Scientist: What is the target?

Colleague: It is 2-C-methyl-D-erythritol 2,4-cyclodiphosphate synthase from Spiroplasma, an enzyme of isoprenoid precursor synthesis. The sequence may cover just one domain.

Scientist: We start from these sequences.

Target: MFKVGFSKDIHKLKSGKGFMLGSFFIECKKTVDAYSDGDVIWHSLTEALLGAMGLEDLGTYYKPEFYVRGFDSIIMIKETLEKLKKRNYRISNIDITIQLDEPSLKETKKLIKQNMAKILEISENDISLKATTSEGTLLNSIVCYSSVLIYKEEKKNEKI

Minibinder, 80 residues: DEFLRSLDLKNPYFVNAIKSAVAREGKSVDEIKKLVEERLKKEGPEGLKKKAEEKFPEALKRNPNSPYYLSSILIFILLQ

Folding the sequences together gives this model.
């Protein structure tokens, strides 16, 4: 049986020195306005995975009392992968669209995808990472849409 | 402990935590690295551990062995 998760994350952009996407640093003249490091890939994918498992939202698991301001969003995805493993779920595929007017992701998309595959411990061929613009309608925002398909790995059950 | 003895600007968990701090600090990665190096030299690993235990006892109990979690806390303290 397969289960689907979907989520959207959005952050306001401001003047700055860069931001994280899937734990890949983009050096540019913008940064994100967020409590964490604002990594929209990890935020939206974490929410999508939690949704696929029928679990709670990010605000339930990642409270400011326990997570310092500016924390590395890889923490969320690593902890969520542990939840998947405990429930015997595997990731089938991931489809991600980033909406961002600047900077262009044309030269970095492949590197981001490779980094995600390493962190998620899945094949690059199971990840699609697409970029689009807002057509000038959302100039100071970065948006990430994540969908994910998960399935229970059927393991040989020992009869006792 | 072994993670604390490996803390330097070459440690990948530390490097990622520095990159994650860019938005909060309003500084470049290189500027933050410089600040972190100066503060780590002053504090040392033992001083840093003591500050983390004093400031974030409940947070450290949550994930005491996660290098990502610990690195984010330690970078936050060093940049205070």
């Amino acid at each position: 049986m397969f289960k689907v998760g979907f989520s959207k994350d959005i952050h306001k952009l401001k003047s700055g020195k860069g931001f994280m996407l899937g734990s890949f640093f983009i050096e540019c003249k913008k940064t994100v306005d967020a409590y964490s490091d604002g990594d929209v890939i990890w935020h939206s994918l974490t929410e999508a995975l939690l949704g696929a498992m029928g679990l709670e939202d990010l605000g339930t698991y990642y409270k400011p009392e326990f997570y310092v301001r500016g924390f590395d969003s890889i923490i969320m995805i690593k902890e969520t992968l542990e939840k998947l493993k405990k429930r015997n779920y595997r990731i089938s595929n991931i489809d991600i669209t980033i909406q961002l007017d600047e900077p262009s992701l044309k030269e970095t998309k492949k590197l981001i995808k490779q980094n995600m595959a390493k962190i998620l411990e899945i094949s690059e061929n199971d990840i699609s990472l697409k970029a689009t613009t807002s057509e000038g309608t959302l100039l100071n925002s970065i948006v990430c849409y994540s969908s994910v398909l998960i399935y229970k790995e059927e393991k040989k059950n020992e009869k006792i | 402990d072994e993670f604390l003895r490996s803390l330097d600007l070459k440690n990948p968990y530390f490097v990622n935590a520095i990159k994650s701090a860019v938005a909060r600090e309003g500084k470049s990665v290189d500027e933050i690295k410089k600040l972190v190096e100066e503060r780590l030299k002053k504090e040392g690993p033992e001083g840093l551990k003591k500050k983390a235990e004093e400031k974030f006892p409940e947070a450290l109990k949550r994930n005491p062995n996660s290098p990502y979690y610990l690195s984010s806390i330690l970078i936050f303290i060093l940049l205070q």

Where is the site?

Colleague: It spans the target's loop from E65 to D72, helical residues including Y61, I74, I75, K78 and E79, and a patch with K17, M20, F25, T31 and D37. Nothing here is measured: all structures and binding effects are computed predictions.

Scientist: The starting binder is our parent sequence. The first candidate has A23E and R24K in its second helix. A23 rests against target T31, and R24 hydrogen-bonds to target R69's backbone. What happens?

Colleague: Computed binding goes down sharply, with no reliable placement of the binder. Glutamate may crowd the site, or lysine may miss arginine's bond, but the two effects can't be separated.

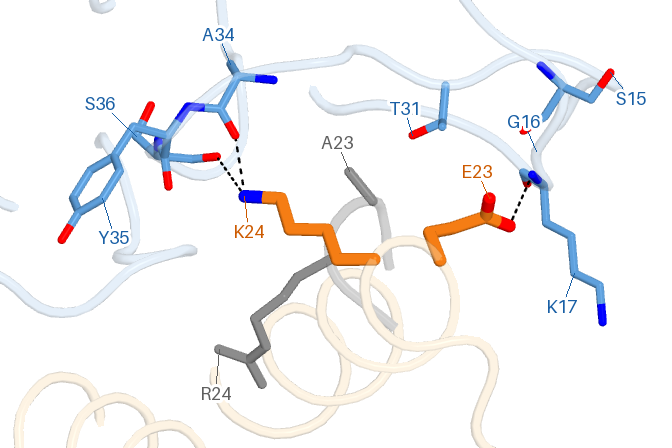
A23E and R24K near target K17, T31 and S36, with old side chains gray, new ones orange and target residues blue. Throughout, dashed lines are the polar contacts of just the one model drawn; the text goes by what most predictions agree on, which may be fewer bonds.

Scientist: What about R62D with F76M? Binder R62 lies against target F66 and Y67, hydrogen-bonding to Y67 and Y61's backbone. Binder F76 touches target V68.

Colleague: The pair is predicted to be very harmful, and the complex becomes uncertain. Aspartate lacks arginine's reach and hydrogen-bond donors, though losing the ring at 76 could also matter.

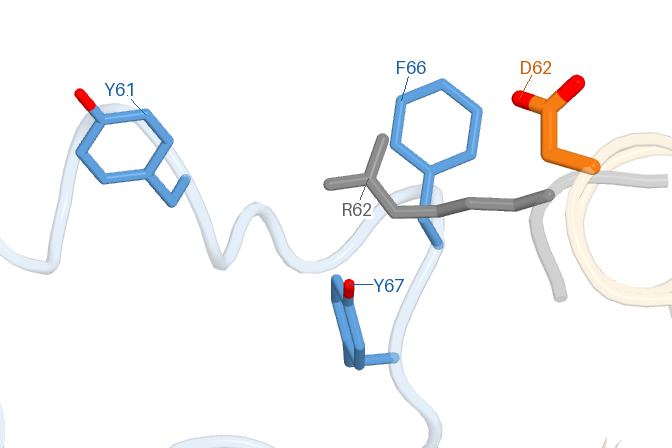
R62D laid onto the parent's pose, with target Y61, F66 and Y67.

Scientist: And E58K with N63Y? Binder E58 contacts target F66, while N63 hydrogen-bonds to target E79.

Colleague: Computed binding goes down. K58 only grazes target F66, and Y63 bonds to target Y67 instead, though it still touches E79. Binder V22 gains target G18, and A23 loses target T31. The new contacts seemingly don't repay the losses.

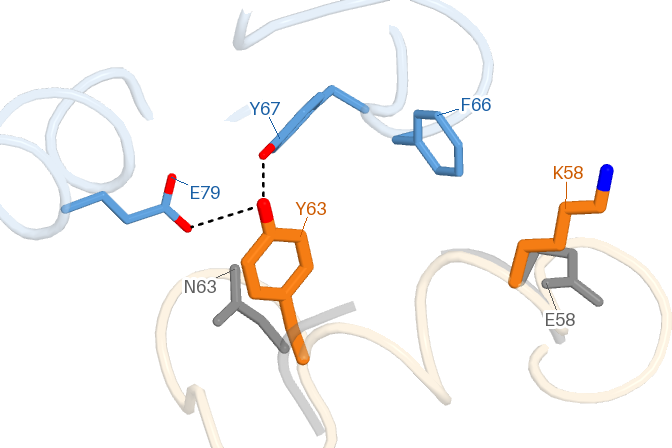
E58K and N63Y with target F66, Y67 and E79.

Scientist: Y69L changes the binder's sixth helix, where the tyrosine meets target Y67 and I75 and hydrogen-bonds to F66's backbone. How does it fare?

Colleague: It is predicted to be very harmful, leaving no trustworthy pose. A branched, purely hydrocarbon side chain may fit poorly where a flat, partly polar ring sat.

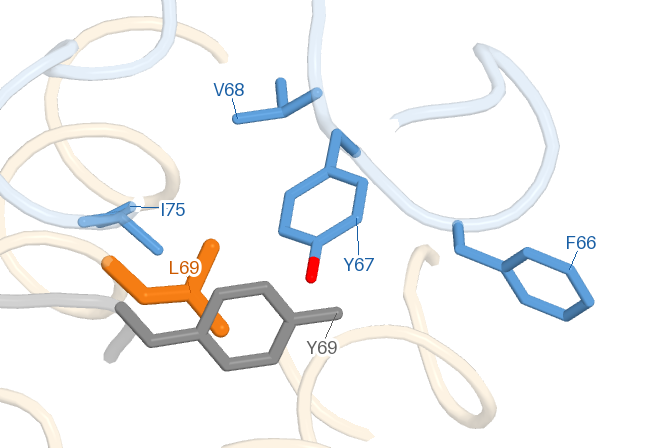
Y69L with target F66, Y67, V68 and I75.

Scientist: Suppose Y69E replaces that tyrosine, while E58D shortens the side chain touching target F66.

Colleague: Computed binding drops steeply, and the binder's position is unresolved. A charge beside target I75 could be costly, but E58D may contribute.

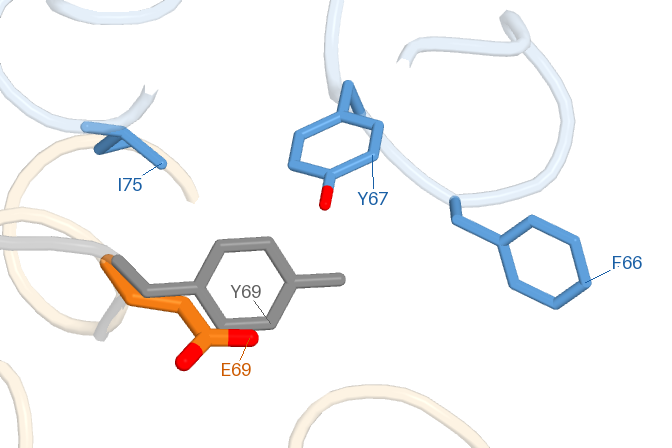
Y69E laid onto the parent's pose, with target F66, Y67 and I75.

Scientist: What does V22Q do? The binder's valine nestles against target K17 and F25.

Colleague: The mutation is predicted to be strongly harmful, with no dependable complex. A phenyl ring and lysine's hydrocarbon stem probably favor a compact, nonpolar neighbor.

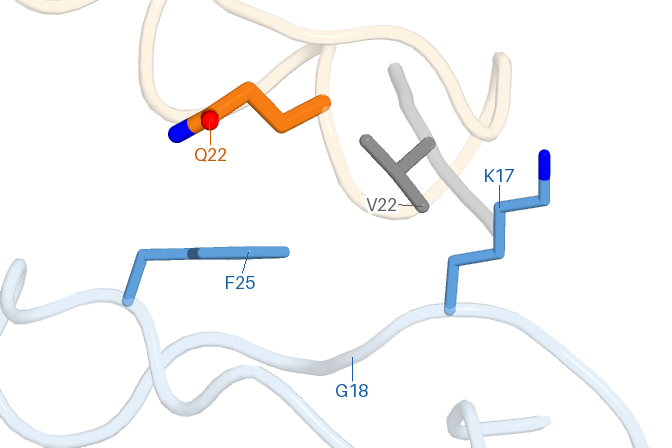
V22Q with target K17, G18 and F25.

Scientist: Binder N16 just brushes target M20 and D72. What about N16D?

Colleague: Computed binding goes far down, and the pose is unclear. Repulsion from target D72 is a plausible cause, since charges act even where contact is light.

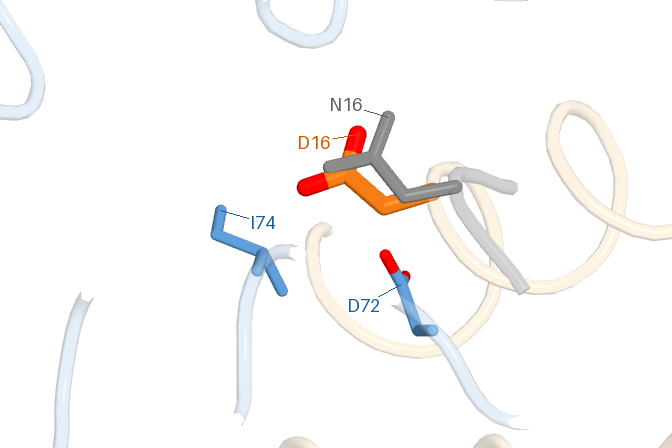
N16D with target D72 and I74.

Scientist: And Y68L, where the binder's tyrosine lies against target I74 and K78?

Colleague: That is predicted to be very harmful. Leucine keeps both contacts and adds target I75, while binder R62 loses target F66. The broad ring may support the interface better, but these contacts hardly explain so large a drop.

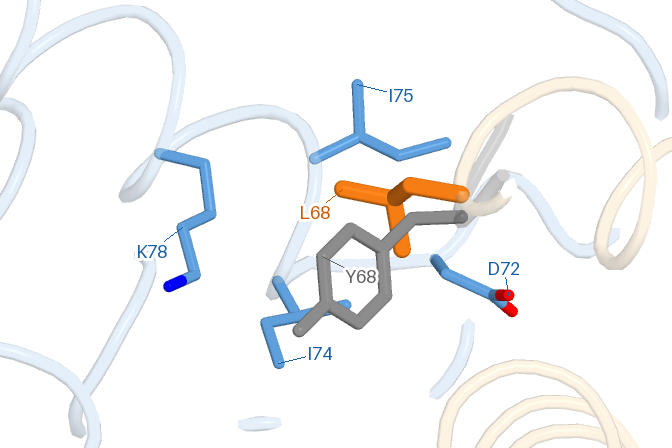
Y68L with target D72, I74, I75 and K78.

Scientist: Now R24K comes with I73L. Binder R24 bonds to target R69's backbone, and I73 skims target V68.

Colleague: Computed binding falls heavily, with no convincing arrangement of the chains. Both candidates containing R24K fare badly, which casts suspicion on lysine, but neither isolates it.

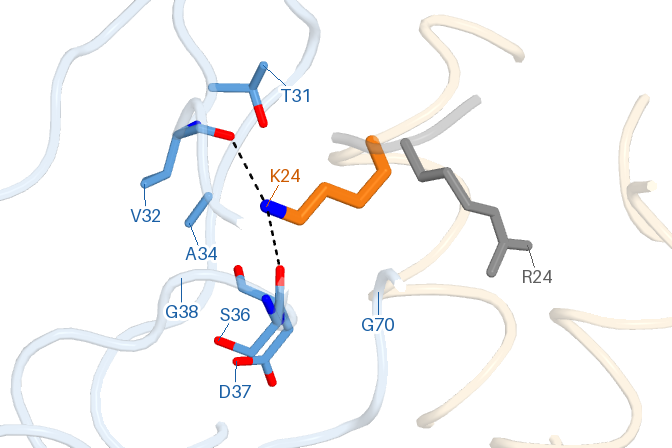
R24K with target T31, V32, D37 and G70.

Scientist: What about N16G with F76Y? Binder N16 lightly touches target M20 and D72, and F76 sits against target V68.

Colleague: Computed binding goes up, and this candidate becomes the parent sequence. G16 and Y76 keep much the same contacts, while binder A23 loosens from target T31. The contacts don't explain the gain, and neither mutation can take the credit alone.

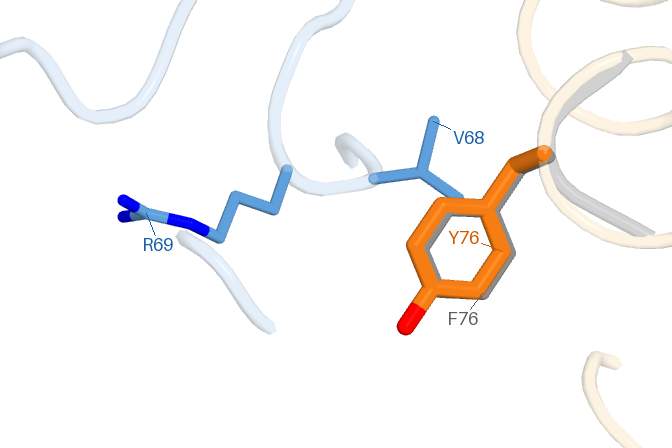
F76Y with target V68 and R69.

Scientist: On that parent, take F56I and I73F. Binder F56, in a loop, leans on target V68, which I73 only grazes.

Colleague: Together they are predicted to be very harmful, and no pose is credible. Moving a ring from 56 to 73 might leave a gap on one side of target V68 and crowd another.

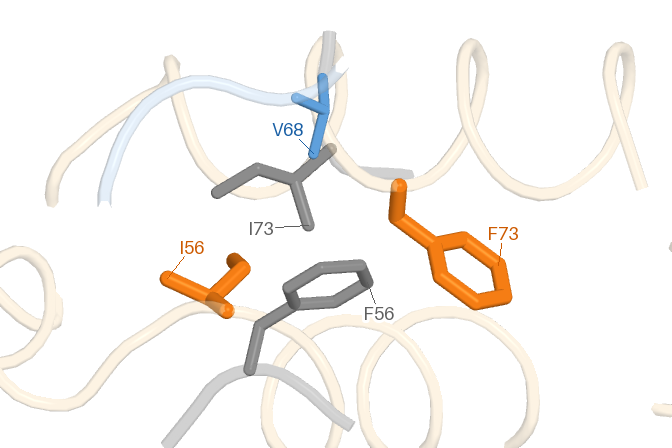
F56I and I73F laid onto the parent's pose, with target V68.

Scientist: Binder V22 now touches target K17, G18 and F25. How does V22D fare?

Colleague: Computed binding plunges, leaving the placement doubtful. Despite the nearby target lysine, this result and V22Q both suggest that the spot needs a nonpolar side chain.

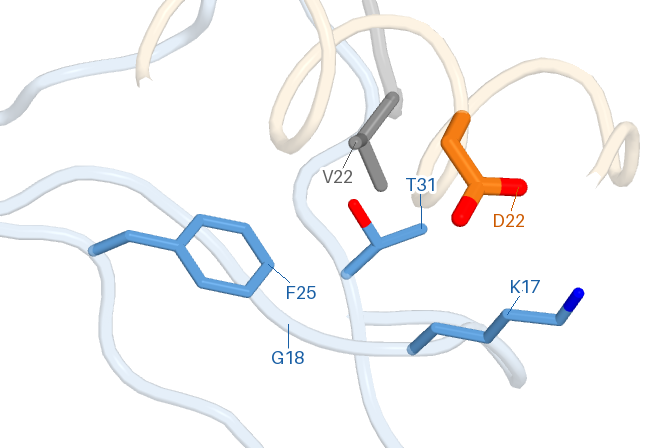
V22D with target K17, G18, F25 and T31.

Scientist: And S20L? The binder's serine sits against target D37 and D72, hydrogen-bonding to D37.

Colleague: It is predicted to be severely harmful, with no reliable complex. Leucine can't make that bond and probably forces hydrocarbon bulk between two carboxylates.

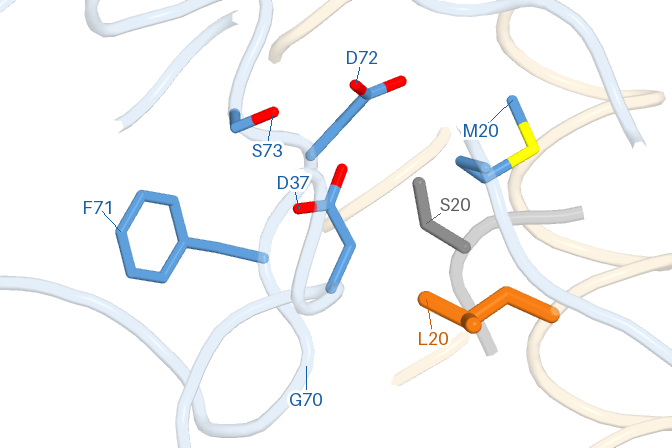
S20L with target M20, D37, F71 and D72.

Scientist: What of R24Y? Here the binder's arginine touches target R69 and G70 and bonds to R69's backbone.

Colleague: Computed binding goes down. Tyrosine touches both residues but loses the bond, a likely cost. Binder A23 gains target D37 and Y76 gains target R69, while binder Y69 loses some contact with target F66.

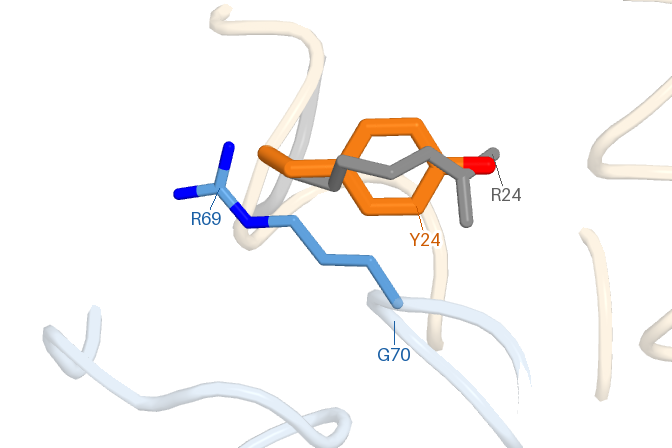
R24Y with target R69 and G70.

Scientist: Consider R62W with Y68E. Binder R62 engages target Y61, F66 and Y67, and Y68 covers target I74 and K78.

Colleague: The combination is predicted to be very harmful, and the pose is indeterminate. Tryptophan is unlikely to reproduce arginine's bonds, and glutamate offers target I74 little nonpolar surface. Either could be responsible.

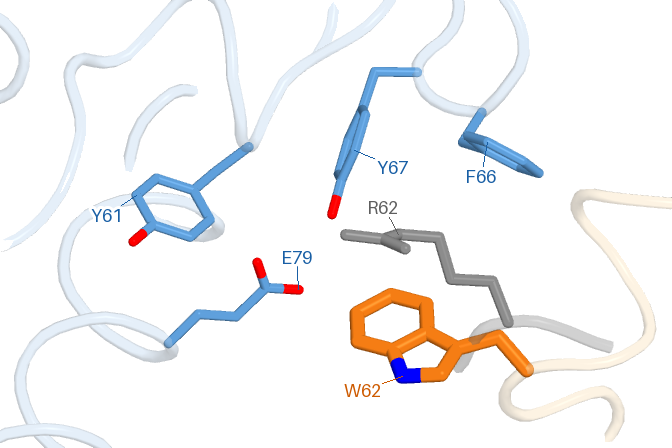
R62W laid onto the parent's pose, with target Y61, F66, Y67 and E79.

Scientist: Y69F and Y76F each remove a binder hydroxyl. Y69 touches target F66, Y67 and I75 and bonds to F66's backbone, while Y76 touches target V68. What follows?

Colleague: Computed binding goes down a long way, without a believable pose. Some polarity in these rings may matter, but Y76F also undoes part of the earlier improved pair, so the cause is ambiguous.

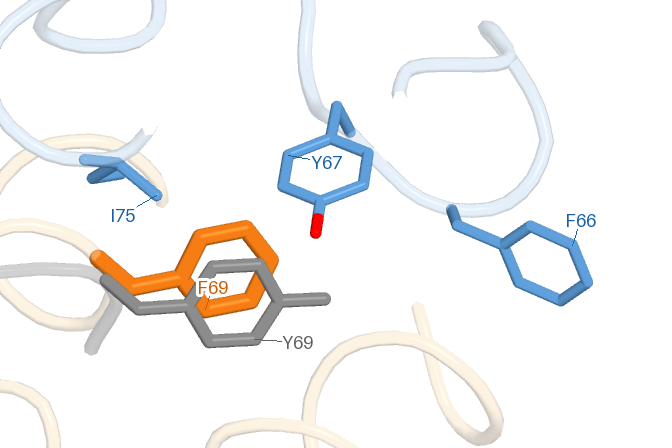
Y69F with target F66, Y67 and I75.

Scientist: How about A23L with E58F? In this parent, binder A23 has only faint contact with target K14, T31 and V32, as does E58 with target F66.

Colleague: They are predicted to be highly harmful, and the binder finds no clear position. Light contact may not mean spare room, and either larger side chain could crowd the interface.

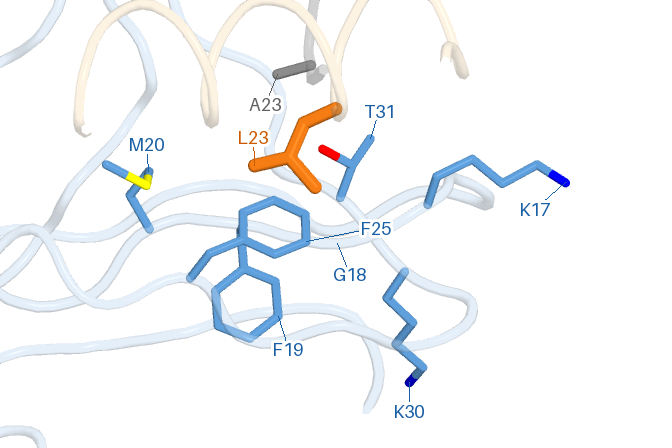
A23L laid onto the parent's pose, with target K17, F25 and T31.

Scientist: And A23T alone, at that same lightly touching alanine?

Colleague: It is predicted to be harmless, with computed binding about level, so the parent sequence stays. Threonine touches target V32 and hydrogen-bonds to T31 and D37's backbone. Those bonds may only repay the cost of taking its hydroxyl out of water.

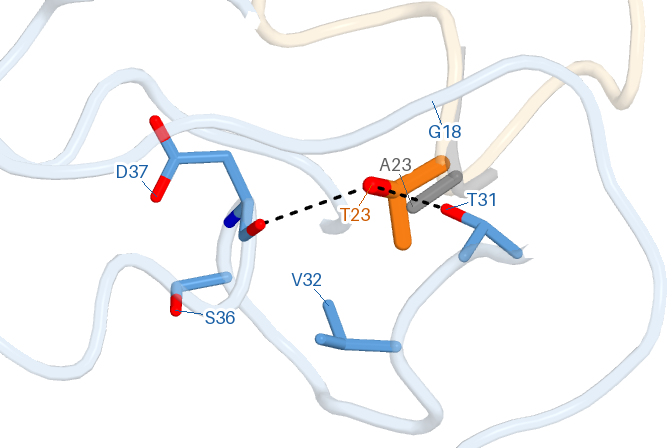
A23T with target T31, V32 and D37.

Scientist: What does Y69H do to the binder tyrosine that touches target F66, Y67 and I75 and bonds to F66's backbone?

Colleague: It is predicted to be helpful, and the candidate becomes the parent sequence. Histidine keeps target Y67 and I75 but gives up F66, which binder E58 now contacts more fully. The backbone bond therefore looks dispensable. A smaller polar ring may simply fit better.

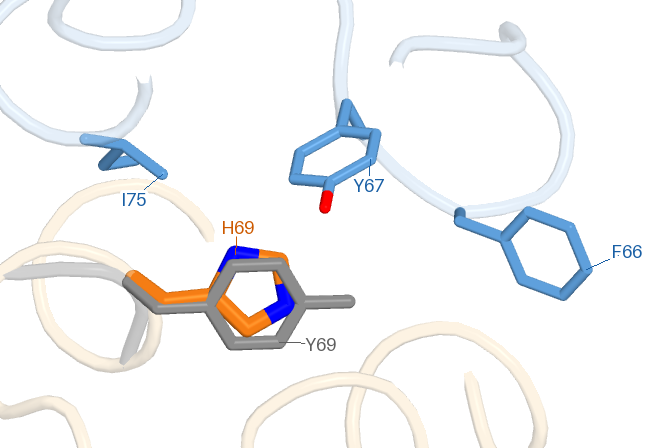
Y69H with target F66, Y67 and I75.

Scientist: Which design is best overall?

Colleague: The one carrying N16G, Y69H and F76Y. Its computed binding is above the starting binder's, and its interface is predicted with confidence.

Final sequence: DEFLRSLDLKNPYFVGAIKSAVAREGKSVDEIKKLVEERLKKEGPEGLKKKAEEKFPEALKRNPNSPYHLSSILIYILLQ

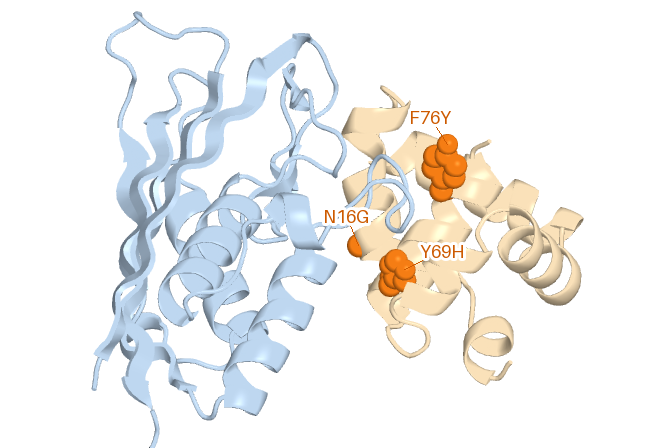
The whole final complex, with the target pale blue, the binder pale orange and the side chains changed from the start as orange spheres.

Scientist: So what does this target want from a binder?

Colleague: In the binder's second helix, the predictions favor small, polar S20 between target D37 and D72, nonpolar V22 against target K17 and F25, and R24 reaching target R69's backbone. Binder position 23 accepts alanine or threonine.

Further along, they favor an aromatic ring at binder 68 over target I74 and K78, and a polar ring at 69, preferably histidine, against target Y67 and I75. The best design also keeps R62 bonded to target Y61 and Y67, N63 bonded to target E79, and F56 and Y76 around target V68, and it has glycine at 16, though these positions' preferred residues rest only on paired mutations.

The predictions argue against aspartate at binder 16, bulky hydrocarbon at 20, polar or acidic side chains at 22, tyrosine at 24, and leucine at 68 or 69.